# Swaps in a minibinder against Vibrio LafD

Target, LafD from Vibrio (possibly a single domain): MESSPKVTSALLKRLTTCIEQATEQQNWDALKQLDMTMGNILRSHPNCLTERALRPDIEQLKLVHRKAFCALKKAACELEKKLENMQSEQERAQAYQLAMTMEY

Starting binder: MKEEKYSIKVTEALFILIEILILLVKSKKPGSKKLLKLAKALWKKIKKFEDDEDEEEEEEIIKLAEKVEKEAKKELK

Structure prediction before any mutation:
Amino acid sequence: MESSPKVTSALLKRLTTCIEQATEQQNWDALKQLDMTMGNILRSHPNCLTERALRPDIEQLKLVHRKAFCALKKAACELEKKLENMQSEQERAQAYQLAMTMEY
Amino acid sequence: MKEEKYSIKVTEALFILIEILILLVKSKKPGSKKLLKLAKALWKKIKKFEDDEDEEEEEEIIKLAEKVEKEAKKELK
């Protein structure tokens, strides 16, 4: 039930800076909140994407968001590798436990 | 414009995946086989998603992400 606050250059620049900082710090919680905020703004004000005065700010926001997306994909890849190693260790431990159970 | 669409929806699904992967690593407990299978399926779809994909593929990714989140809340509470 919120009124539609207008999108300003200052808002877009602040969002861009915060996204860049969260990405650099690998602060995924902050980045998630910023992504939600960006999504809400774009859903509420789709016309801001076509405003000439905001175009440079929109382009910079896109660039920084794309960098954030690439950083997130790298983080997911590293976490997946860690989970594969943990799963491998679990499988070896289960096999050892089974061998001990069968031996007695 | 295409990149914006891709980034918004797929990025949301990727956040869900990352949060769950972090929780799984921190838990060090192997009891999440169902959750791990769902998380790997979500990651596979995110990696496979192309800029040209239509809205149905994005919606499938979102629905799978919601399923992963629901399962994680059940298992990691």

All structures and binding effects described here, however plausible, were computed rather than measured.

## Design 1: p.Glu19Ala

In the starting binder, Glu19 on helix 1 formed a salt bridge with target Lys32 but lay near the like-charged target Asp29. If p.Glu19Ala was made, the binder was predicted to bind about equally well. Ala19 made no lasting contact, so the lost attraction and relieved repulsion may have cancelled. The start remained the running best.

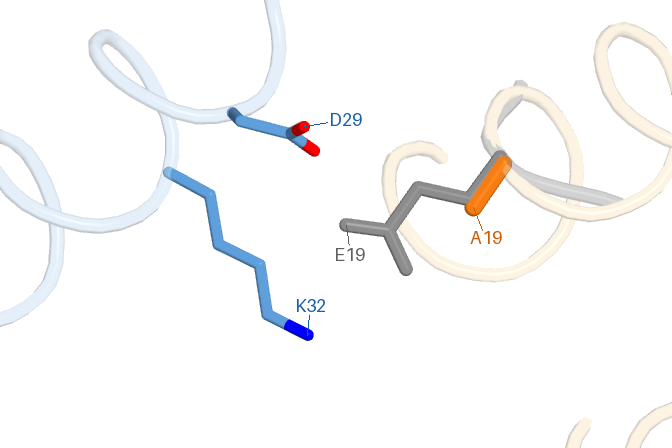
p.Glu19Ala, with the old side chain gray, the new one orange, and target Asp29 and Lys32 blue. The close-ups each come from a single predicted structure, whose polar contacts are dashed; the discussion ignores those that don't recur across predictions.

## Design 2: p.Leu21Ala

Binder Leu21, on helix 1, rested against target Leu79 and Leu83. When p.Leu21Ala was introduced, the modelled complex was weaker. Ala21 reached only target Leu79, probably leaving this hydrophobic patch poorly covered. The swap was dropped.

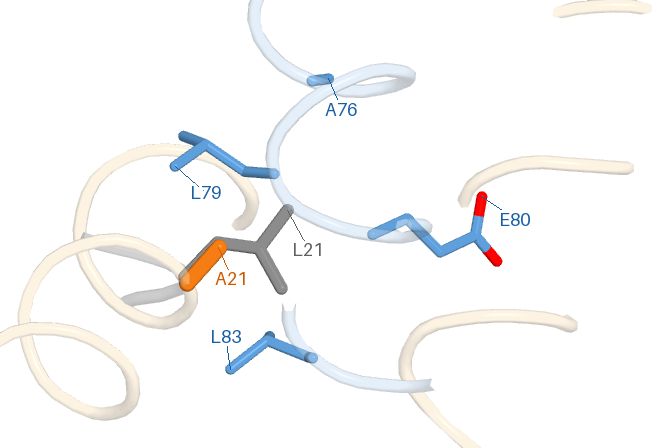
p.Leu21Ala beside target Ala76, Leu79, Glu80 and Leu83.

## Design 3: p.Glu19Thr + p.Leu24Tyr + p.Val25Glu

On binder helix 1, Glu19 paired with target Lys32, Leu24 touched target Leu83, and Val25 met target Lys82, Leu83 and Met86. The combination was expected to weaken binding and was discarded. Thr19 and Tyr24 held no stable contacts, while Glu25 kept only target Lys82, now through a salt bridge. Lost hydrophobic packing around target Leu83 was a plausible cause, though no single swap could be blamed.

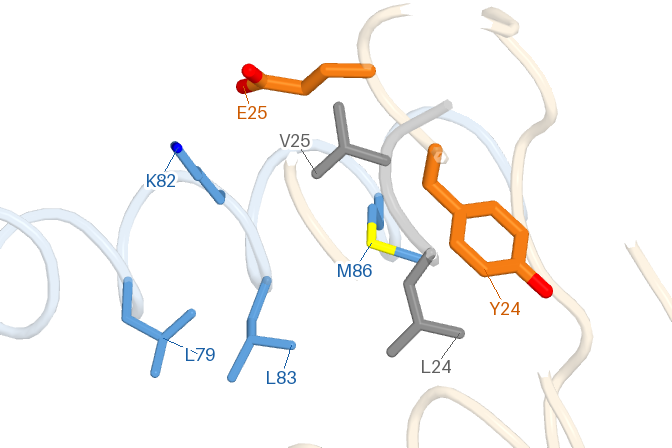
p.Leu24Tyr + p.Val25Glu with target Leu79, Lys82, Leu83 and Met86.

## Design 4: p.Ile18Ser

Binder Ile18, on helix 1, lay against target Leu72 and Ala76. With serine there, the binder was predicted to bind worse. No reliable pose emerged, so new contacts could not be assigned, but a small polar residue presumably suited this nonpolar surface poorly. Isoleucine stayed.

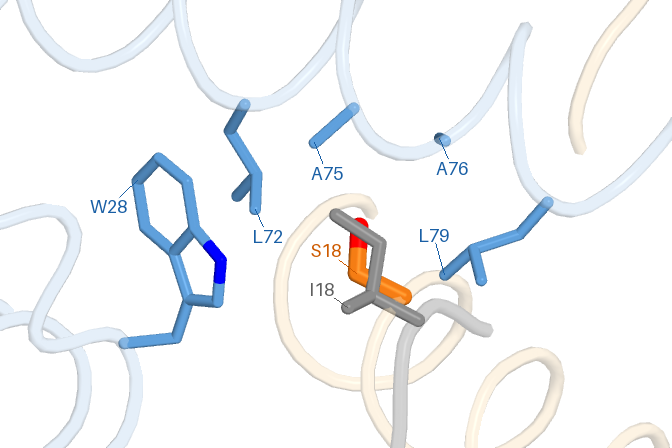
p.Ile18Ser with target Trp28, Leu72, Ala76 and Leu79.

## Design 5: p.Phe15Glu

Binder Phe15, midway along helix 1, contacted target Leu31, Lys32, Asp35 and Leu72. When p.Phe15Glu was introduced, the computed complex was tighter, and this design became the running best. Glu15 touched target Lys32, Asp35 and Leu72, despite sharing the aspartate's charge. Binder Ile8 gained target Met38, while binder Glu19 stopped packing against target Lys32. The local contacts did not clearly explain the gain; perhaps the ring had been too bulky for the helix to settle.

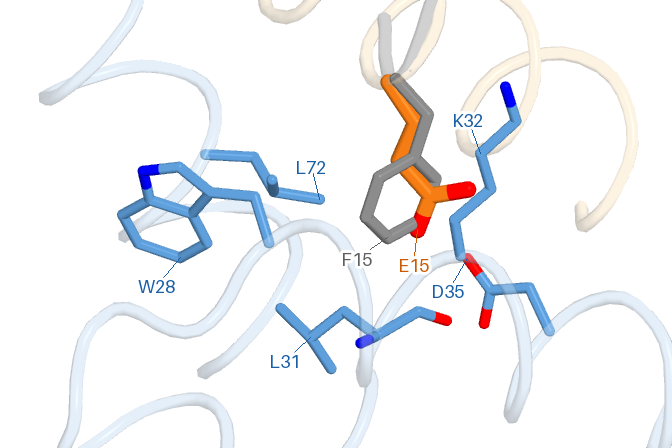
p.Phe15Glu among target Leu31, Lys32, Asp35 and Leu72.

## Design 6: p.Ser7Ala

Binder Ser7, early in helix 1, had no consistent partner on the target. The swap was expected to weaken binding greatly and was not kept. The variant could not be placed on the target with confidence, and the contacts offered no explanation.

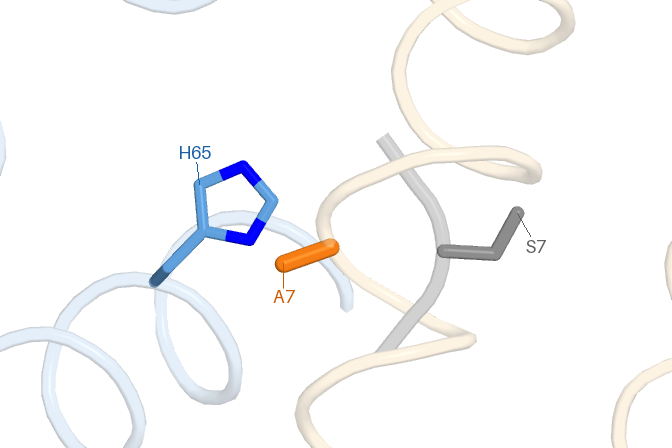
p.Ser7Ala near target His65, with the variant laid onto the earlier design's pose.

## Design 7: p.Glu50Asp

In the running best, Glu50 on helix 2 formed a salt bridge with target Lys73. If it was shortened to aspartate, the binder was predicted to bind better. Asp50 preserved the bridge and also packed against target Phe69 and Lys73, suggesting a closer fit for the same charge. The swap was carried forward.

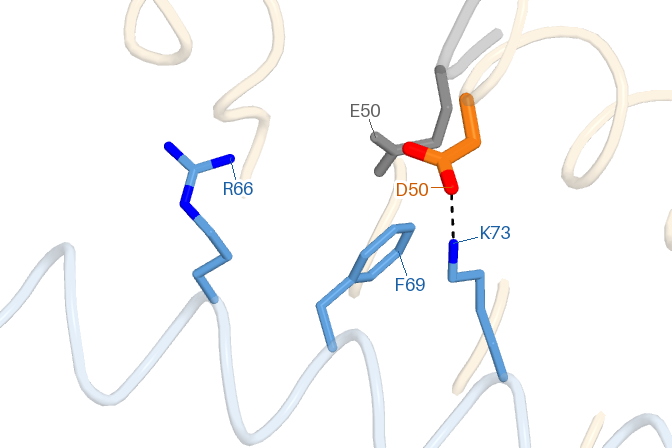
p.Glu50Asp with target Arg66, Phe69 and Lys73.

## Design 8: p.Lys28Gly

Binder Lys28, in the loop after helix 1, only grazed target Met86. When p.Lys28Gly was introduced, the modelled complex was about as tight as before. Gly28 brushed the same residue, so the lysine side chain probably contributed little. The running best was unchanged.

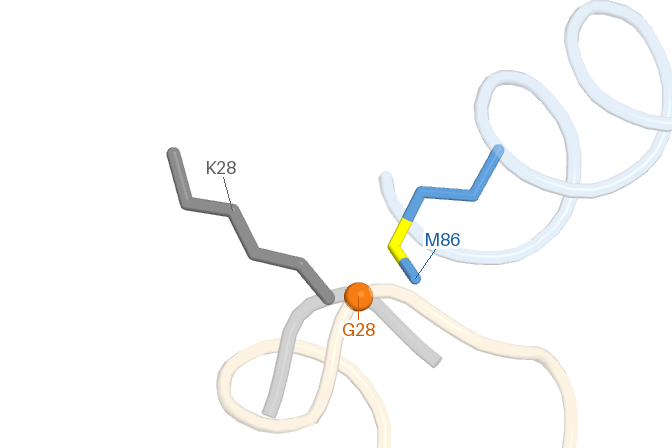
p.Lys28Gly near target Met86.

## Design 9: p.Glu4Leu

Binder Glu4, near the start of helix 1, had originally touched target Lys62 but had no persistent contact in the running best. The swap was expected to improve binding and was adopted. Leu4 nestled against target Leu42, Leu61, Lys62 and His65, while binder Tyr6 lost target His65. Leucine likely anchored this end of the helix by burying surface that glutamate had left unused.

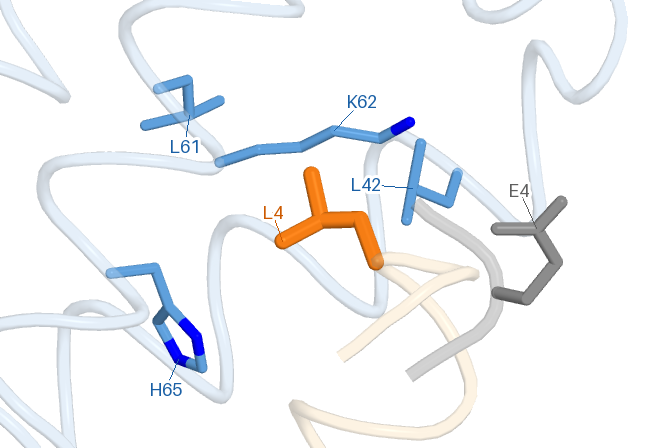
p.Glu4Leu with target Leu42, Leu61, Lys62 and His65, the old binder laid onto the new pose.

## Design 10: p.Ile22Glu

Binder Ile22, on helix 1, leaned on target Leu79. If p.Ile22Glu was made, predicted binding stayed about the same. Glu22 still met that leucine, perhaps through its methylene groups. Binder Ile18 also gained target Leu79, while binder Leu21 lost target Ala76. The swap was not retained.

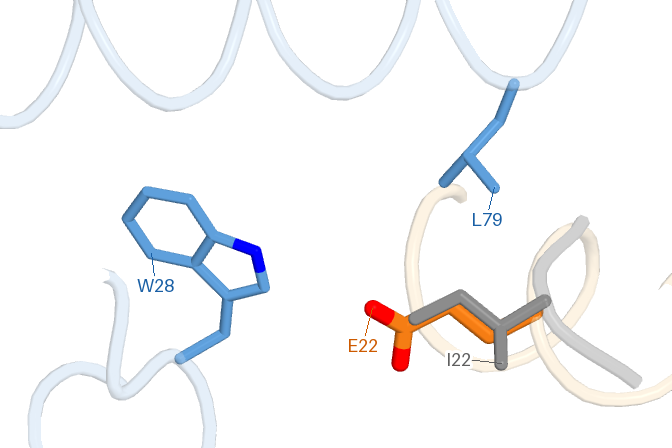
p.Ile22Glu beside target Trp28 and Leu79.

## Design 11: p.Leu14Thr + p.Glu15Thr + p.Ile46Pro

Binder Leu14 contacted target Phe69, Leu72 and Lys73, and its neighbor Glu15 met target Leu31, Lys32 and Leu72. From helix 2, binder Ile46 also touched target Phe69. When these swaps were introduced, the computed complex was far weaker, and they were discarded.

The binder shifted: Thr14 met target Asp35, His65 and Phe69, Thr15 hydrogen-bonded to target Asp35 and touched Met36, and Pro46 stayed on target Phe69. Binder Leu4 lost target Leu61 and His65. Removing a central leucine and putting proline in a helix were both plausible causes, but were not tested separately.

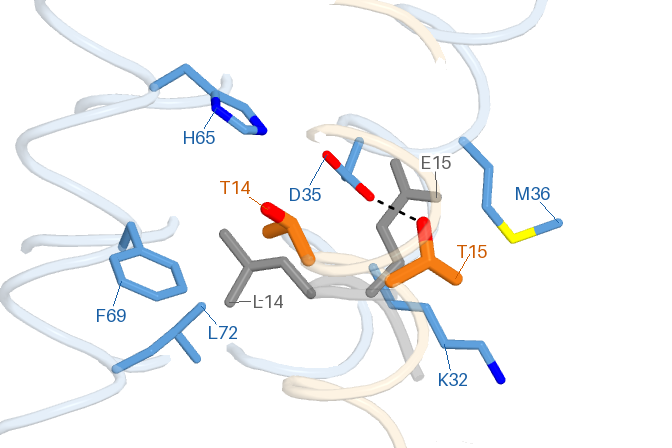
p.Leu14Thr + p.Glu15Thr with target Asp35, Met36, His65, Phe69 and Leu72, the old binder laid onto the new pose.

## Design 12: p.Ser7Ala

In the running best, which now carried Leu4 and Asp50, Ser7 lightly brushed target His65. Here the swap was expected to leave binding essentially as it was, and it was not kept. Ala7 made the same faint contact, and binder Glu15 gained packing against target Asp35. The contrast with design 6 suggested that the intervening swaps had made the interface more tolerant.

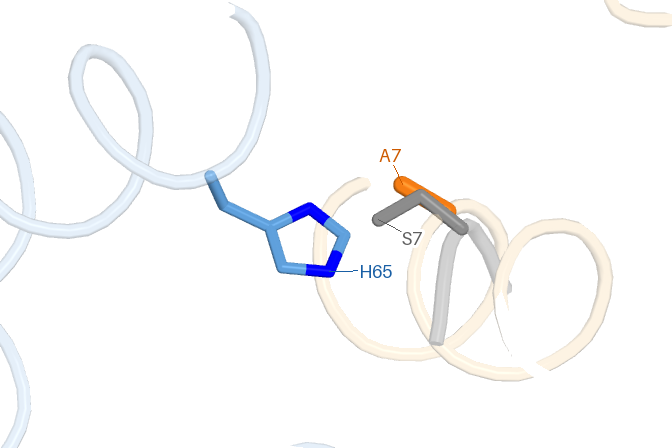
p.Ser7Ala beside target His65.

## Design 13: p.Ile8Lys + p.Val25Ala + p.Ile46Leu

Binder Ile8, on helix 1, sat against target Asp35 and Met38. Binder Val25 covered target Lys82, Leu83 and Met86, and binder Ile46 met target Phe69. With all three swapped, the binder was predicted to bind far worse, so the running best stood.

Lys8 touched target Met38 and Gly39 without forming a salt bridge. Ala25 only skimmed target Leu83 and Met86, and Leu46 left target Phe69 for a marginal contact with Lys73. Poorer hydrophobic packing at several sites probably outweighed gains such as a salt bridge from binder Glu3 to target Lys62.

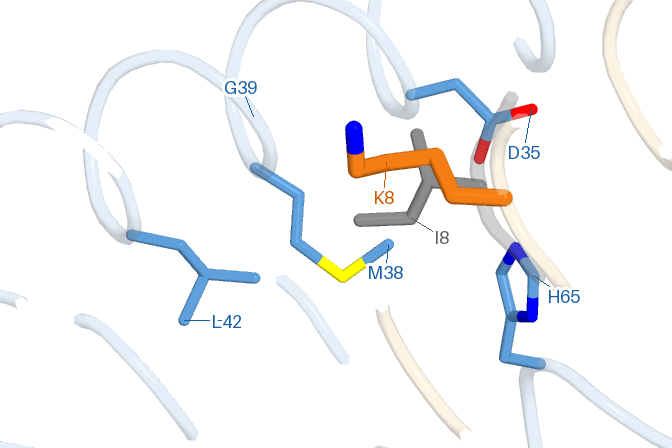
p.Ile8Lys among target Asp35, Met38, Gly39 and Leu42.

## Design 14: p.Glu15Ile + p.Val25Ile + p.Trp43Leu

Binder Glu15 touched target Leu31, Lys32 and Leu72 near the like-charged Asp35, and binder Val25 met target Lys82, Leu83 and Met86. Binder Trp43, on helix 2, covered target Lys73, Ala76 and Cys77 and hydrogen-bonded to Glu80. When the swaps were introduced, the modelled complex was tighter, making this the running best.

Ile15 kept the same packing without the charge repulsion, Ile25 traded target Met86 for Leu79, and Leu43 lay on target Ala76, Cys77 and Glu80. Binder Ile8 gained target Gly39 and Leu42, and binder Leu4 exchanged target Leu61 for Met38. A better aliphatic fit seemed likely, though the credit belonged to the set.

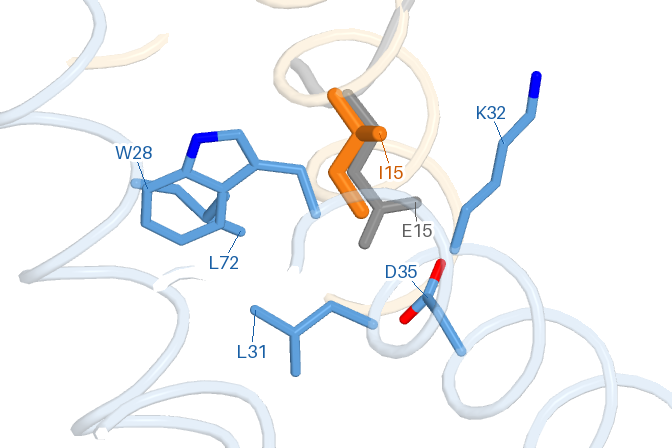
p.Glu15Ile among target Leu31, Lys32, Asp35 and Leu72.

## Design 15: p.Leu21Ala + p.Ser32Asn + p.Leu43Tyr

Binder Leu21 contacted target Leu79, Glu80 and Leu83, Ser32 in the binder's loop grazed target Gln87, and binder Leu43 met target Ala76, Cys77 and Glu80. The swaps were expected to weaken binding and were dropped. Ala21 kept only target Leu79, Asn32 found no stable partner, and Tyr43 touched target Ala76 and hydrogen-bonded to the backbone of target Lys73. Binder Gly31 lost its hydrogen bond to target Gln87. Given design 2, p.Leu21Ala probably contributed.

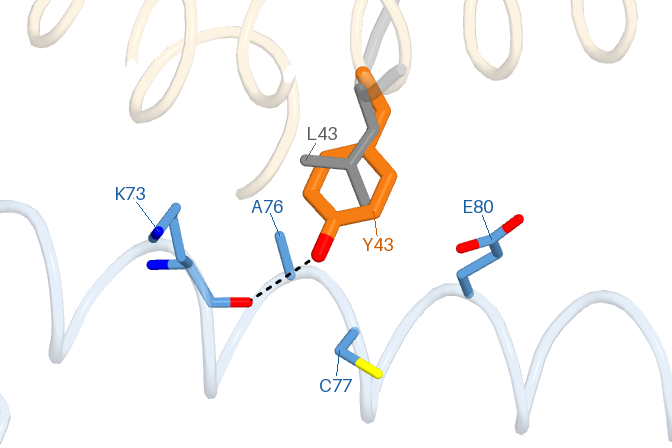
p.Leu43Tyr with target Lys73, Ala76, Cys77 and Glu80.

## Design 16: p.Gly31Ile

Gly31, in the binder's loop, made a backbone hydrogen bond to target Gln87. If p.Gly31Ile was made, the binder was predicted to bind about equally well. Ile31 kept that bond and reached target Leu83, but binder Pro30 lost target Met86 and Gln87. These and other gains and losses may have balanced, and glycine stayed.

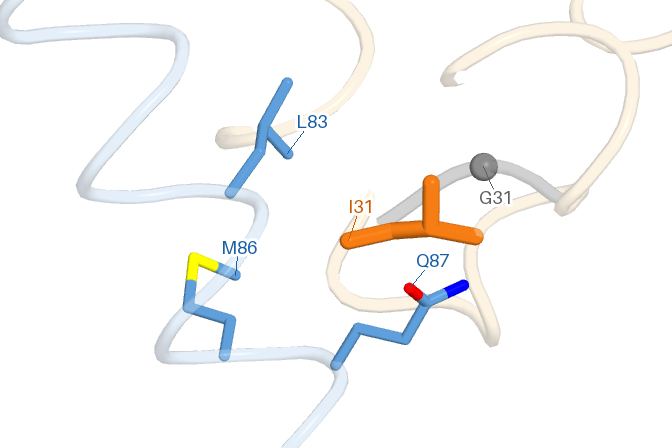
p.Gly31Ile near target Leu83, Met86 and Gln87.

## The final binder: p.Glu4Leu + p.Phe15Ile + p.Val25Ile + p.Trp43Leu + p.Glu50Asp

Design 14 was the best overall, with a confidently modelled interface and far better predicted binding than the start.

Final sequence: MKELKYSIKVTEALIILIEILILLIKSKKPGSKKLLKLAKALLKKIKKFDDDEDEEEEEEIIKLAEKVEKEAKKELK

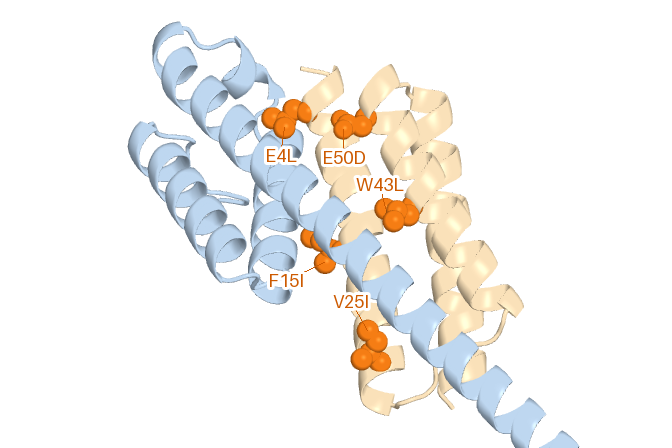
The final complex, with the target pale blue, the binder pale orange, and side chains that differ from the start as orange spheres.

## What LafD wanted from a binder

The predictions favored a long aliphatic face on binder helix 1. Leu4 and Ile8 covered target Met38 and Leu42; binder Leu14, Ile15 and Ile18 surrounded target Leu72; and binder Leu21 and Ile25 covered target Leu79 and Leu83. On binder helix 2, the favored design had leucine at 43, isoleucine at 46 against target Phe69, and a short acid at 50 pairing with target Arg66 and Lys73. Binder positions 19, 22, 28 and 31 tolerated the single swaps tried.

The predictions disfavored small residues at binder positions 18 and 21, preferred even glutamate to phenylalanine at 15, and accepted alanine at 7 only in a later background. They also went against combinations that put small, polar or charged residues at 8, 14, 24 or 25, or replaced Ile46, although those effects were never isolated.